Editing a nanobody against an Archaeoglobus fulgidus protein

The surface this nanobody covers spans several strands, their connecting loops and a helix near the target's C-terminus, and it mixes hydrophobic side chains with acidic ones. The target is a dinitrogenase iron-molybdenum cofactor biosynthesis domain-containing protein from Archaeoglobus fulgidus, possibly just one domain of it.

Target sequence: MRVAMPILDQKDGLRVAPHFGKARRFYILDLESGKSSVVEIPEAEKGRGRMIAEILREKGVSVVVCRNIGEGALERLKEAGIEVRKTDKSNPDDAVEDLRV

Starting nanobody: EVQLAESGGGLVEPGGSLRLSCAASGRISSFAMVGWGRQAPGKQRELVATIFSFGLLNYVDSVKGRFTISRDNAKNTVYLQMNSLKPEDTAVYYCNALSLSSPRGGKHSWGQGTQVTVSS

This is the structural model for those sequences.
Amino acid sequence: MRVAMPILDQKDGLRVAPHFGKARRFYILDLESGKSSVVEIPEAEKGRGRMIAEILREKGVSVVVCRNIGEGALERLKEAGIEVRKTDKSNPDDAVEDLRV
Amino acid sequence: EVQLAESGGGLVEPGGSLRLSCAASGRISSFAMVGWGRQAPGKQRELVATIFSFGLLNYVDSVKGRFTISRDNAKNTVYLQMNSLKPEDTAVYYCNALSLSSPRGGKHSWGQGTQVTVSS
Repeated sequence: MRVAMPILDQKDGLRVAPHFGKARRFYILDLESGKSSVVEIPEAEKGRGRMIAEILREKGVSVVVCRNIGEGALERLKEAGIEVRKTDKSNPDDAVEDLRV
Repeated sequence: EVQLAESGGGLVEPGGSLRLSCAASGRISSFAMVGWGRQAPGKQRELVATIFSFGLLNYVDSVKGRFTISRDNAKNTVYLQMNSLKPEDTAVYYCNALSLSSPRGGKHSWGQGTQVTVSS
């Protein structure tokens, strides 16, 4: 199972990006291997939510943990078979707690 | 930069048991994942047991049913109970912690290691 989070660089470390659709990069965490990687999102003028959803689907992502997400992007993720979990946390280590069932 | 210190390694006969402990300088509850890896002679280091902060456990197939990872957040310690040990388990065992908020991205911190030798 692979989980993705939109991330934002800050000088004191990585943070969960405030807005899903504006994120330039995503963590992908493989829960079976414990390995993580970063995927960069190409520039796009239109259809960014669709592009992100397809990239994450191709990477085998099944869950996104994010703070804020627009309805269009949410629909694109649902169409790609990707579950969305909302978090109020900006620290990615804390945000994974919202994967608890 | 968390510091991880392993203990409990040693020489044991096949079929025997050992319990490894890992003391952490930082709070283990603040990491996305803690775990144990091992490096056998001539091989690459591999994670063999992990526990995520939200409770998910994982084991590689070669240790399933024989090894049990646990943690005690109050004691800031991670454990690996190793039962039914085989010569193939001979390796240096390392404690591991994953931080997702590190400036360089997902960062695994490793301890110094403790030797486990399974031999007649």

Numbering runs sequentially along each chain and follows no antibody scheme. All structures and binding effects here are computed, and only experiments could confirm them. Every edit is made in the binder, whose binding loops are CDR1, CDR2 and CDR3. Each round builds on the baseline, meaning the best design so far, and is compared with it.

Round 1. Relative to the baseline, F54N with S102R is predicted to bind worse. In CDR2, Phe54 rests against the target's Leu31, Val96, Leu99 and Arg100. The smaller, polar Asn reaches target Glu97 and Leu99, hydrogen-bonding to the latter's backbone, but leaves the rest of that patch. CDR3 position 102 goes from grazing the target to having no lasting contact. Lost hydrophobic cover is a likely cause, though the edits are not separated, and both are dropped.

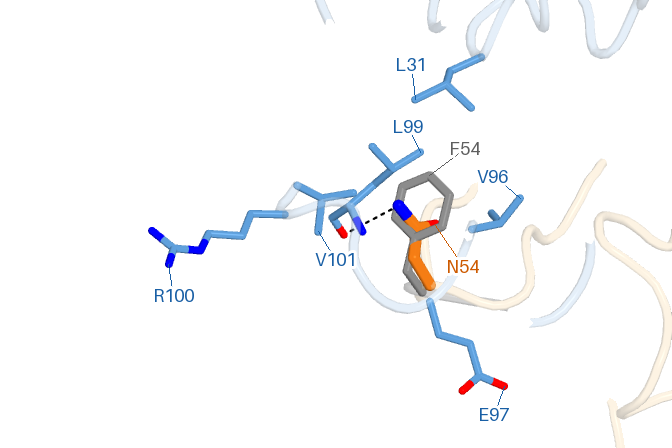
F54N beside target Leu31, Val96, Leu99 and Arg100, with the old side chain gray, the new one orange and the target's residues blue. Here and below, any dashes link polar atoms that lie close in one sampled model; the description keeps to bonds found in a majority of the models.

Round 2. Seemingly, the predicted affinity of the S30T and F52Y variant is higher than the baseline's. In CDR2, Phe52 lies against target Leu29 and Leu31. Tyr keeps the contact with Leu31 and adds a hydrogen bond to its backbone, something a Phe side chain cannot offer. CDR1 position 30 only skims target Asp93 as either Ser or Thr, which suggests, without proving, that Tyr matters more. Both edits enter the baseline.

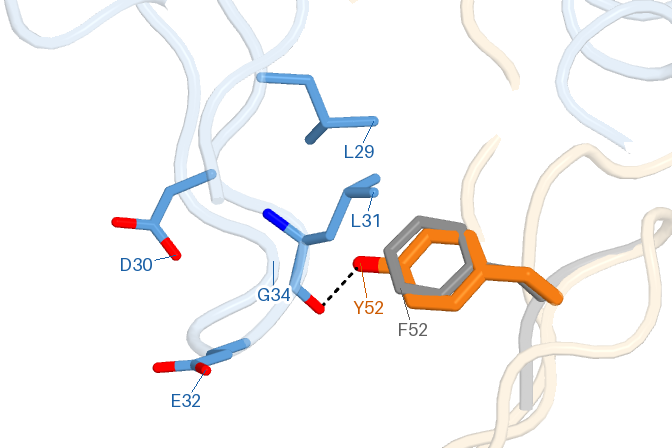
F52Y near target Leu29, Asp30 and Leu31.

Round 3. Swap in F54Q and the binder ends up much weaker in the prediction. The model can no longer place it reliably on the target, so there are no new contacts to read. This lone edit isolates position 54, and it suggests that a flexible, polar amide cannot replace a ring covering target Leu31, Val96 and Leu99. Phe stays.

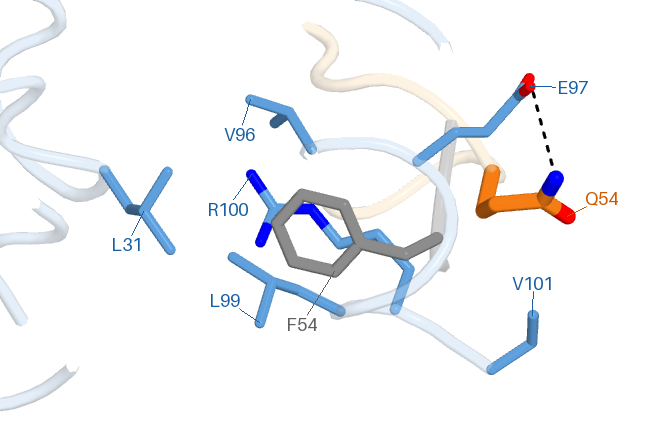
F54Q with target Leu31, Val96, Leu99 and Arg100.

Round 4. What A32L with H108N does, basically, is leave predicted binding about as it was. In CDR1, Leu32 presses against target Asp93 and Val96, which Ala only brushes. In CDR3, Asn108 gives up the hydrogen bond from His to the backbone of target Gly34. The binder's Phe54 also slips off target Leu31 and Leu99. Gains and losses may cancel, and the baseline is unchanged.

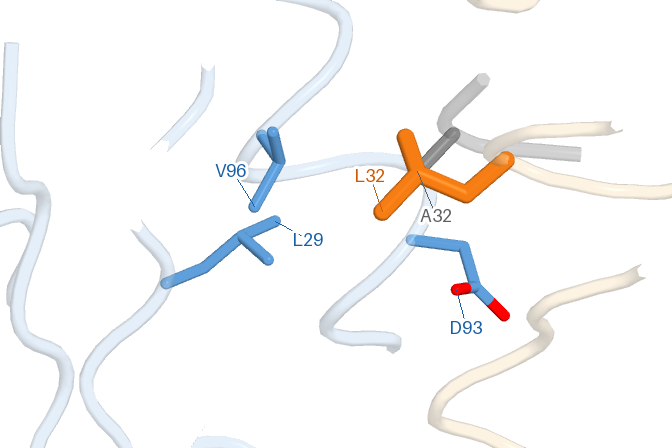
A32L near target Leu29, Asp93 and Val96.

Round 5. Predicted binding, given L56N and N58R, drops sharply. In the baseline's CDR2, Leu56 leans on target Leu31, while Asn58 hydrogen-bonds to that residue's backbone and lies against target Glu32. The variant has no dependable bound arrangement. Arg might look like a partner for Glu32, but the pair plausibly sacrifices both a hydrophobic contact and a short-range hydrogen bond. Neither edit is kept.

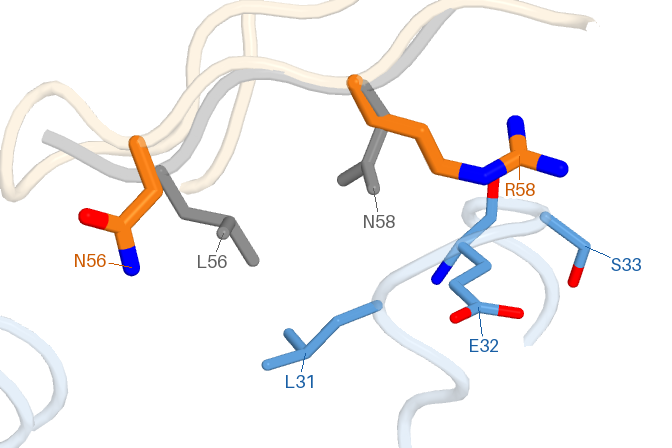
N58R and L56N laid onto the earlier design's pose, beside target Leu31, Glu32 and Ser33.

Round 6. Note on S53N with S101A: predicted binding goes far down. In CDR2, Asn53 trades Ser's hydrogen bonds with target Glu97 and Arg100 for a bond to the backbone of target Asp93. In CDR3, Ala101 still meets target Pro92 and bonds to Asp93 through its main chain. However, it lacks the hydroxyl that Ser offers Asp93, and the backbone pairing with target Leu14 disappears too. Either edit could be responsible, and the pair is discarded.

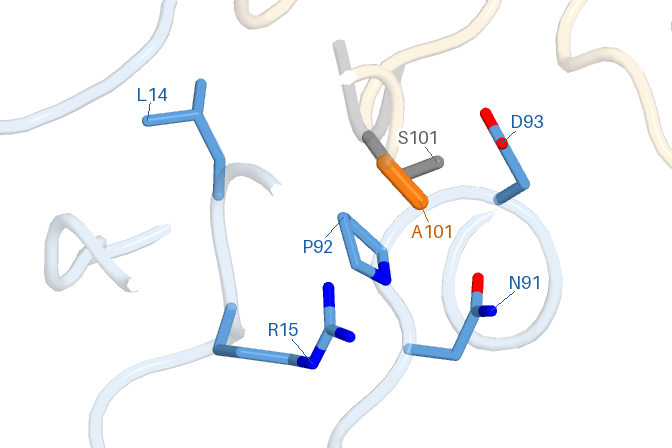
S101A among target Leu14, Asn91, Pro92 and Asp93.

Round 7. Relative to the baseline, S53D with L100G is expected to bind far worse. No trustworthy complex emerges. The binder's Leu100, in CDR3, normally sits against target Tyr27, Pro92 and Val96, and Gly removes that side chain while making the loop more flexible. Asp53 would also put a negative charge where Ser bonds to the acidic target Glu97. Both are plausible liabilities, and the baseline stands.

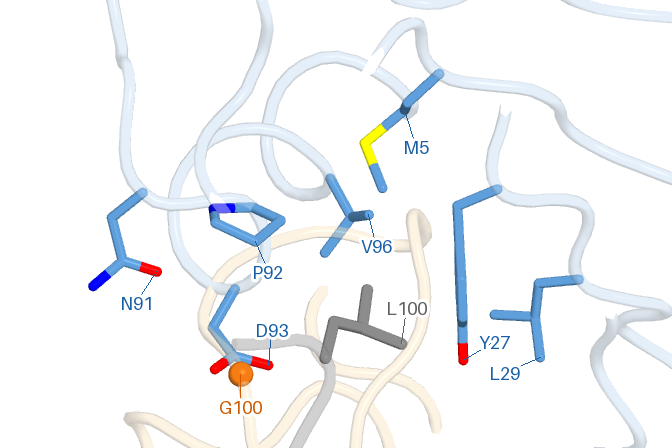
L100G laid onto the earlier design's pose, with target Tyr27, Pro92 and Val96.

Round 8. Seemingly, the S53N and G106P variant has a higher predicted affinity than the baseline. Asn53 again bonds to the backbone of target Asp93, and now also rests against Glu97. In CDR3, Gly106 hardly reaches the target, whereas Pro settles against its Tyr27 and Ser36 and may stiffen the loop. Both edits are carried forward, with the credit undivided. Since Asn53 is acceptable here, S101A becomes the likelier culprit in round 6.

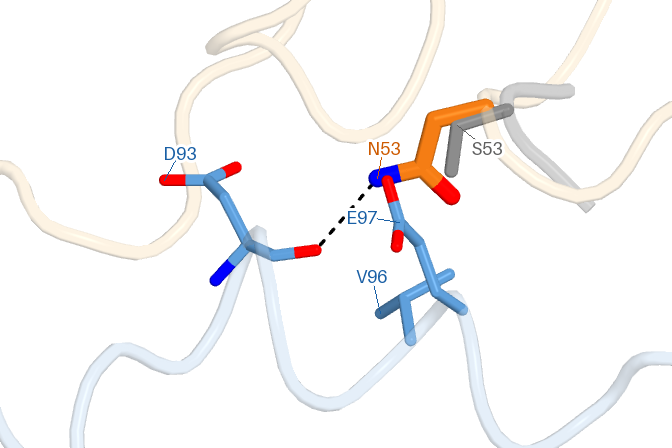
S53N beside target Asp93, Val96 and Glu97.

Round 9. Swap in F54V and S101L and the binder is expected to end up far weaker. Its position on the target becomes uncertain. Val is hydrophobic but probably too short to span the patch under Phe54, which runs from target Leu31 to Arg100. Leu101 cannot make the side-chain hydrogen bonds that Ser now forms with target Asn91 and Asp93. The two effects cannot be told apart, and both edits are rejected.

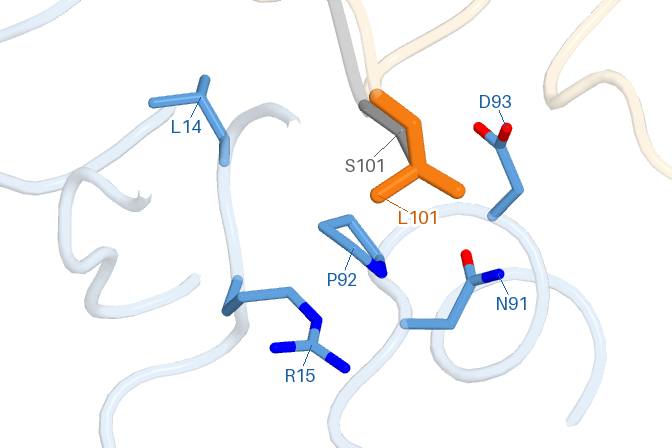
S101L with target Leu14, Asn91, Pro92 and Asp93.

Round 10. What N53I does, basically, is greatly reduce predicted binding. The variant finds no convincing way to sit on the target. The Ile side chain cannot reproduce Asn's hydrogen bond to the backbone of target Asp93, and it would bring a branched, greasy group up to target Glu97. With both Ser and Asn workable, this spot appears to prefer a small, neutral, polar residue. Asn remains.

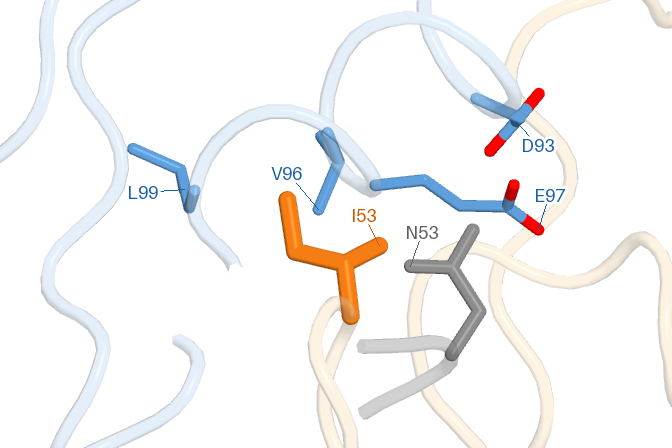
N53I laid onto the earlier design's pose, near target Asp93, Val96 and Glu97.

Round 11. Computed binding, given L56G and N58S, drops. Gly56 has no side chain with which to keep Leu's hold on target Leu31. Ser58 stays against target Glu32 and bonds to its backbone instead of Leu31's. As in round 5, the pair removes contacts around Leu31, which may explain the loss. The decline is milder here, perhaps because Ser preserves a hydrogen bond to this target loop. The baseline is retained.

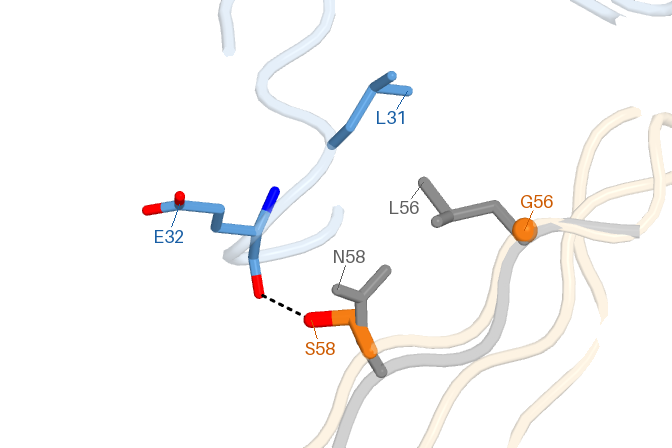
N58S and L56G next to target Leu31 and Glu32.

Round 12. Note on Y52W: predicted binding goes up. Like Tyr, Trp lies against target Leu31 and hydrogen-bonds to its backbone, presumably through the indole NH. Elsewhere, binder Met33 and Leu100 gain contact with target Gly34 and Leu29, respectively, while binder Ala32 leaves target Val96 and binder His108 loses its bond to Gly34. The improvement belongs to this single edit, possibly because the larger ring fills the space better while still donating a hydrogen bond. Trp52 joins the baseline.

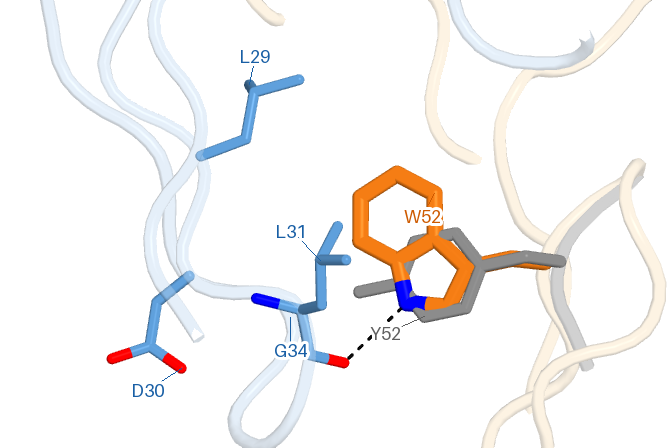
Y52W near target Leu29, Leu31 and Gly34.

Round 13. Relative to the baseline, S99Y with P103R is predicted to bind much worse. The model settles on no credible placement. In the baseline's CDR3, Ser99 just grazes target Asp93, and Pro103 rests on target Gly13. A bulky Tyr might crowd the loop, and Arg might cost it the shape that Pro imposes, but no contacts are available to test either idea. Both edits are set aside.

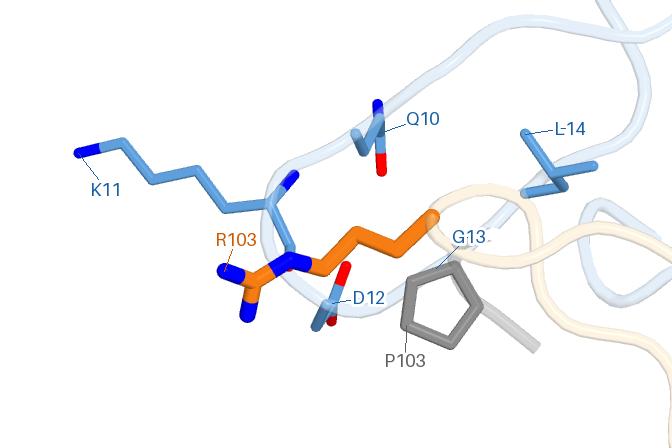
P103R laid onto the earlier design's pose, beside target Asp12, Gly13 and Leu14.

Round 14. Seemingly, the F31I variant's computed affinity is lower than the baseline's. This CDR1 position makes only glancing contact with target Asp93 as either residue, so the contacts do not explain the result. The ring may help support the binder's own loops. Phe31 is kept.

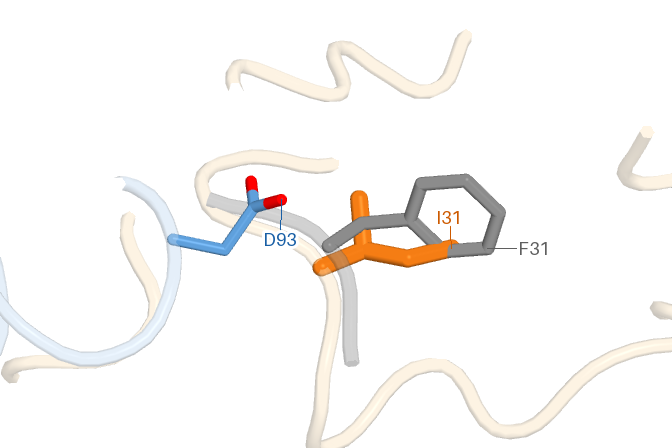
F31I with target Asp93.

Round 15. Swap in L98I and L100F and the binder ends up, by prediction, much weaker. CDR3 position 98 remains on the fringe of the interface. Binder Phe100 keeps Leu's main-chain hydrogen bonds and its contacts with target Tyr27 and Leu29, but exchanges target Pro92 for Ser36, which binder Pro106 no longer reaches. The ring may fit poorly, or the branching of Ile98 may disturb the loop. These modest shifts do not fully explain so large a fall, and both leucines stay.

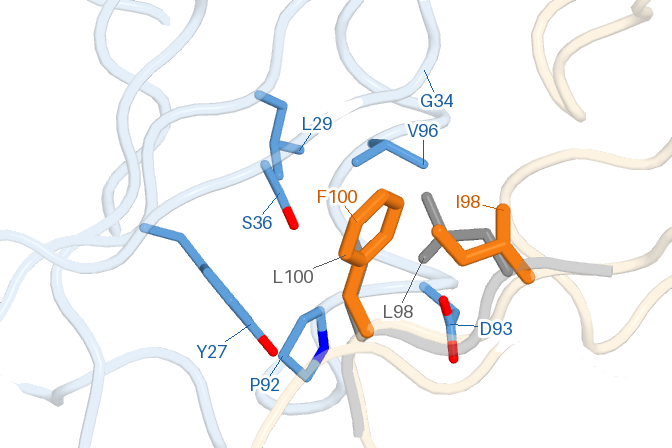
L100F and L98I with target Tyr27, Leu29, Ser36 and Pro92.

Round 16. What L56D with G105I does, basically, is cut expected binding severely. No reliable complex is found. Asp56 would set a charge against the hydrophobic target Leu31, close to the acidic Glu32. In CDR3, Gly105 only brushes target Leu14 and Tyr27, but the loop may need its flexibility or small size. Every replacement of binder Leu56 so far accompanies a loss, though always alongside another edit. The baseline holds.

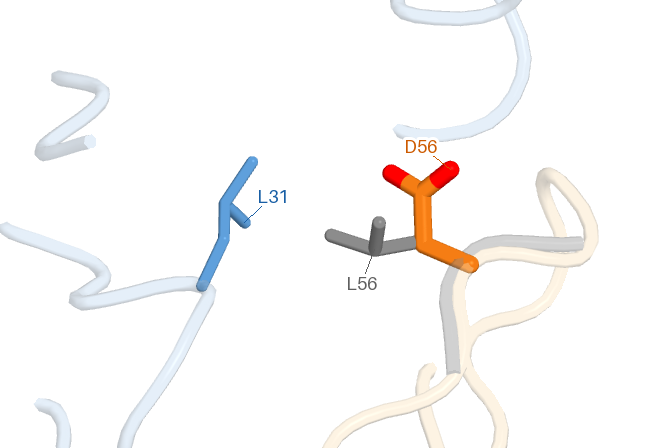
L56D laid onto the earlier design's pose, next to target Leu31.

Round 17. Modelled binding, given S101E, drops. Glu keeps the main-chain bonds to target Leu14 and Asp93 and a hydrogen bond to Asn91, and it gains a salt bridge with target Arg15 and contact with Pro92. However, it replaces Ser's side-chain bond to Asp93 with a negative charge close to that acidic residue, which apparently outweighs the gains. Ala and Leu cannot make that bond either, consistent with rounds 6 and 9. Ser101 stays.

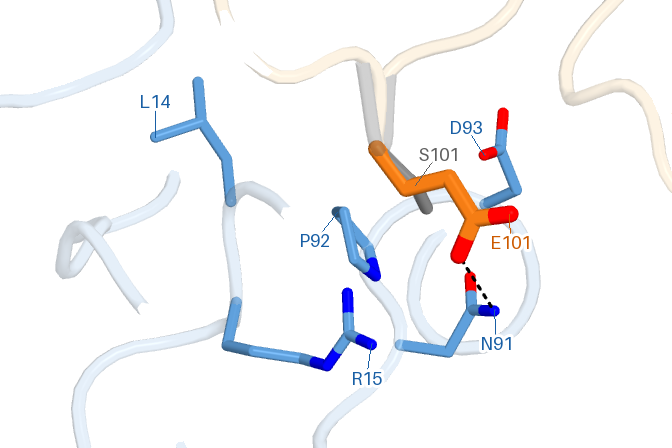
S101E among target Leu14, Arg15, Asn91 and Asp93.

Round 18. Note on T30H: predicted binding stays about where it is. His, like Thr and Ser before it, scarcely reaches target Asp93. This CDR1 position seems tolerant because it lies at the edge of the interface, and Thr is retained.

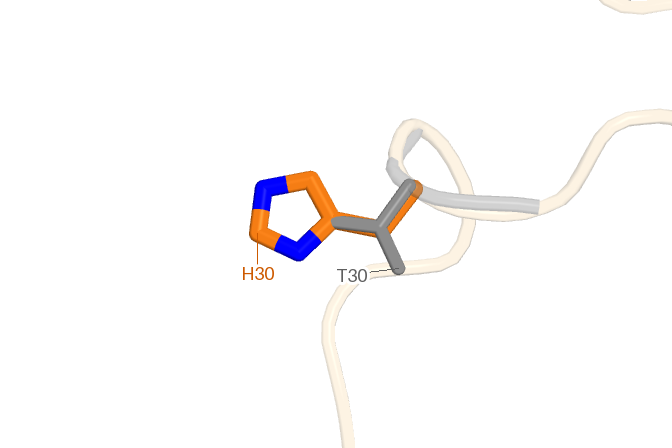
T30H, with no target residue close enough to be drawn.

The best design overall is the baseline from round 12, which differs from the start by S30T, F52W, S53N and G106P. It is predicted to bind far better than the starting nanobody, and its interface is modelled with confidence.

Final nanobody: EVQLAESGGGLVEPGGSLRLSCAASGRISTFAMVGWGRQAPGKQRELVATIWNFGLLNYVDSVKGRFTISRDNAKNTVYLQMNSLKPEDTAVYYCNALSLSSPRGPKHSWGQGTQVTVSS

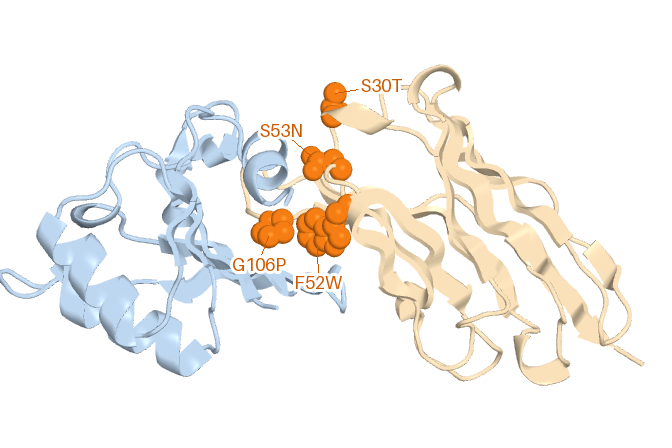
The whole final complex, with the target pale blue, the binder pale orange and the side chains that differ from the start shown as orange spheres.

The predictions favor a binder that covers the target's hydrophobic patches and hydrogen-bonds to the polar groups around them. In CDR2, they favor Phe54 across target Leu31, Val96 and Leu99, and a large aromatic hydrogen-bond donor at binder position 52, with Trp the best of those tried. A small, neutral, polar residue suits binder position 53, facing target Asp93 and Glu97. Binder Leu56 and Asn58 appear to complete the grip on target Leu31, although they are tested only in paired edits.

In CDR3, the predictions favor the hydroxyl of Ser101 beside target Asn91 and Asp93. Paired edits also point to a medium-sized aliphatic side chain, Leu100, against target Tyr27, Leu29 and Pro92, and to Pro106 against target Tyr27 and Ser36. Binder position 30 is forgiving, whereas binder Phe31 is worth keeping despite its slight contact. The changes to avoid are smaller or polar replacements for binder Phe54, purely hydrophobic side chains at binder positions 53 and 101, and negative charge near target Asp93 or Glu97, even when it brings a new salt bridge.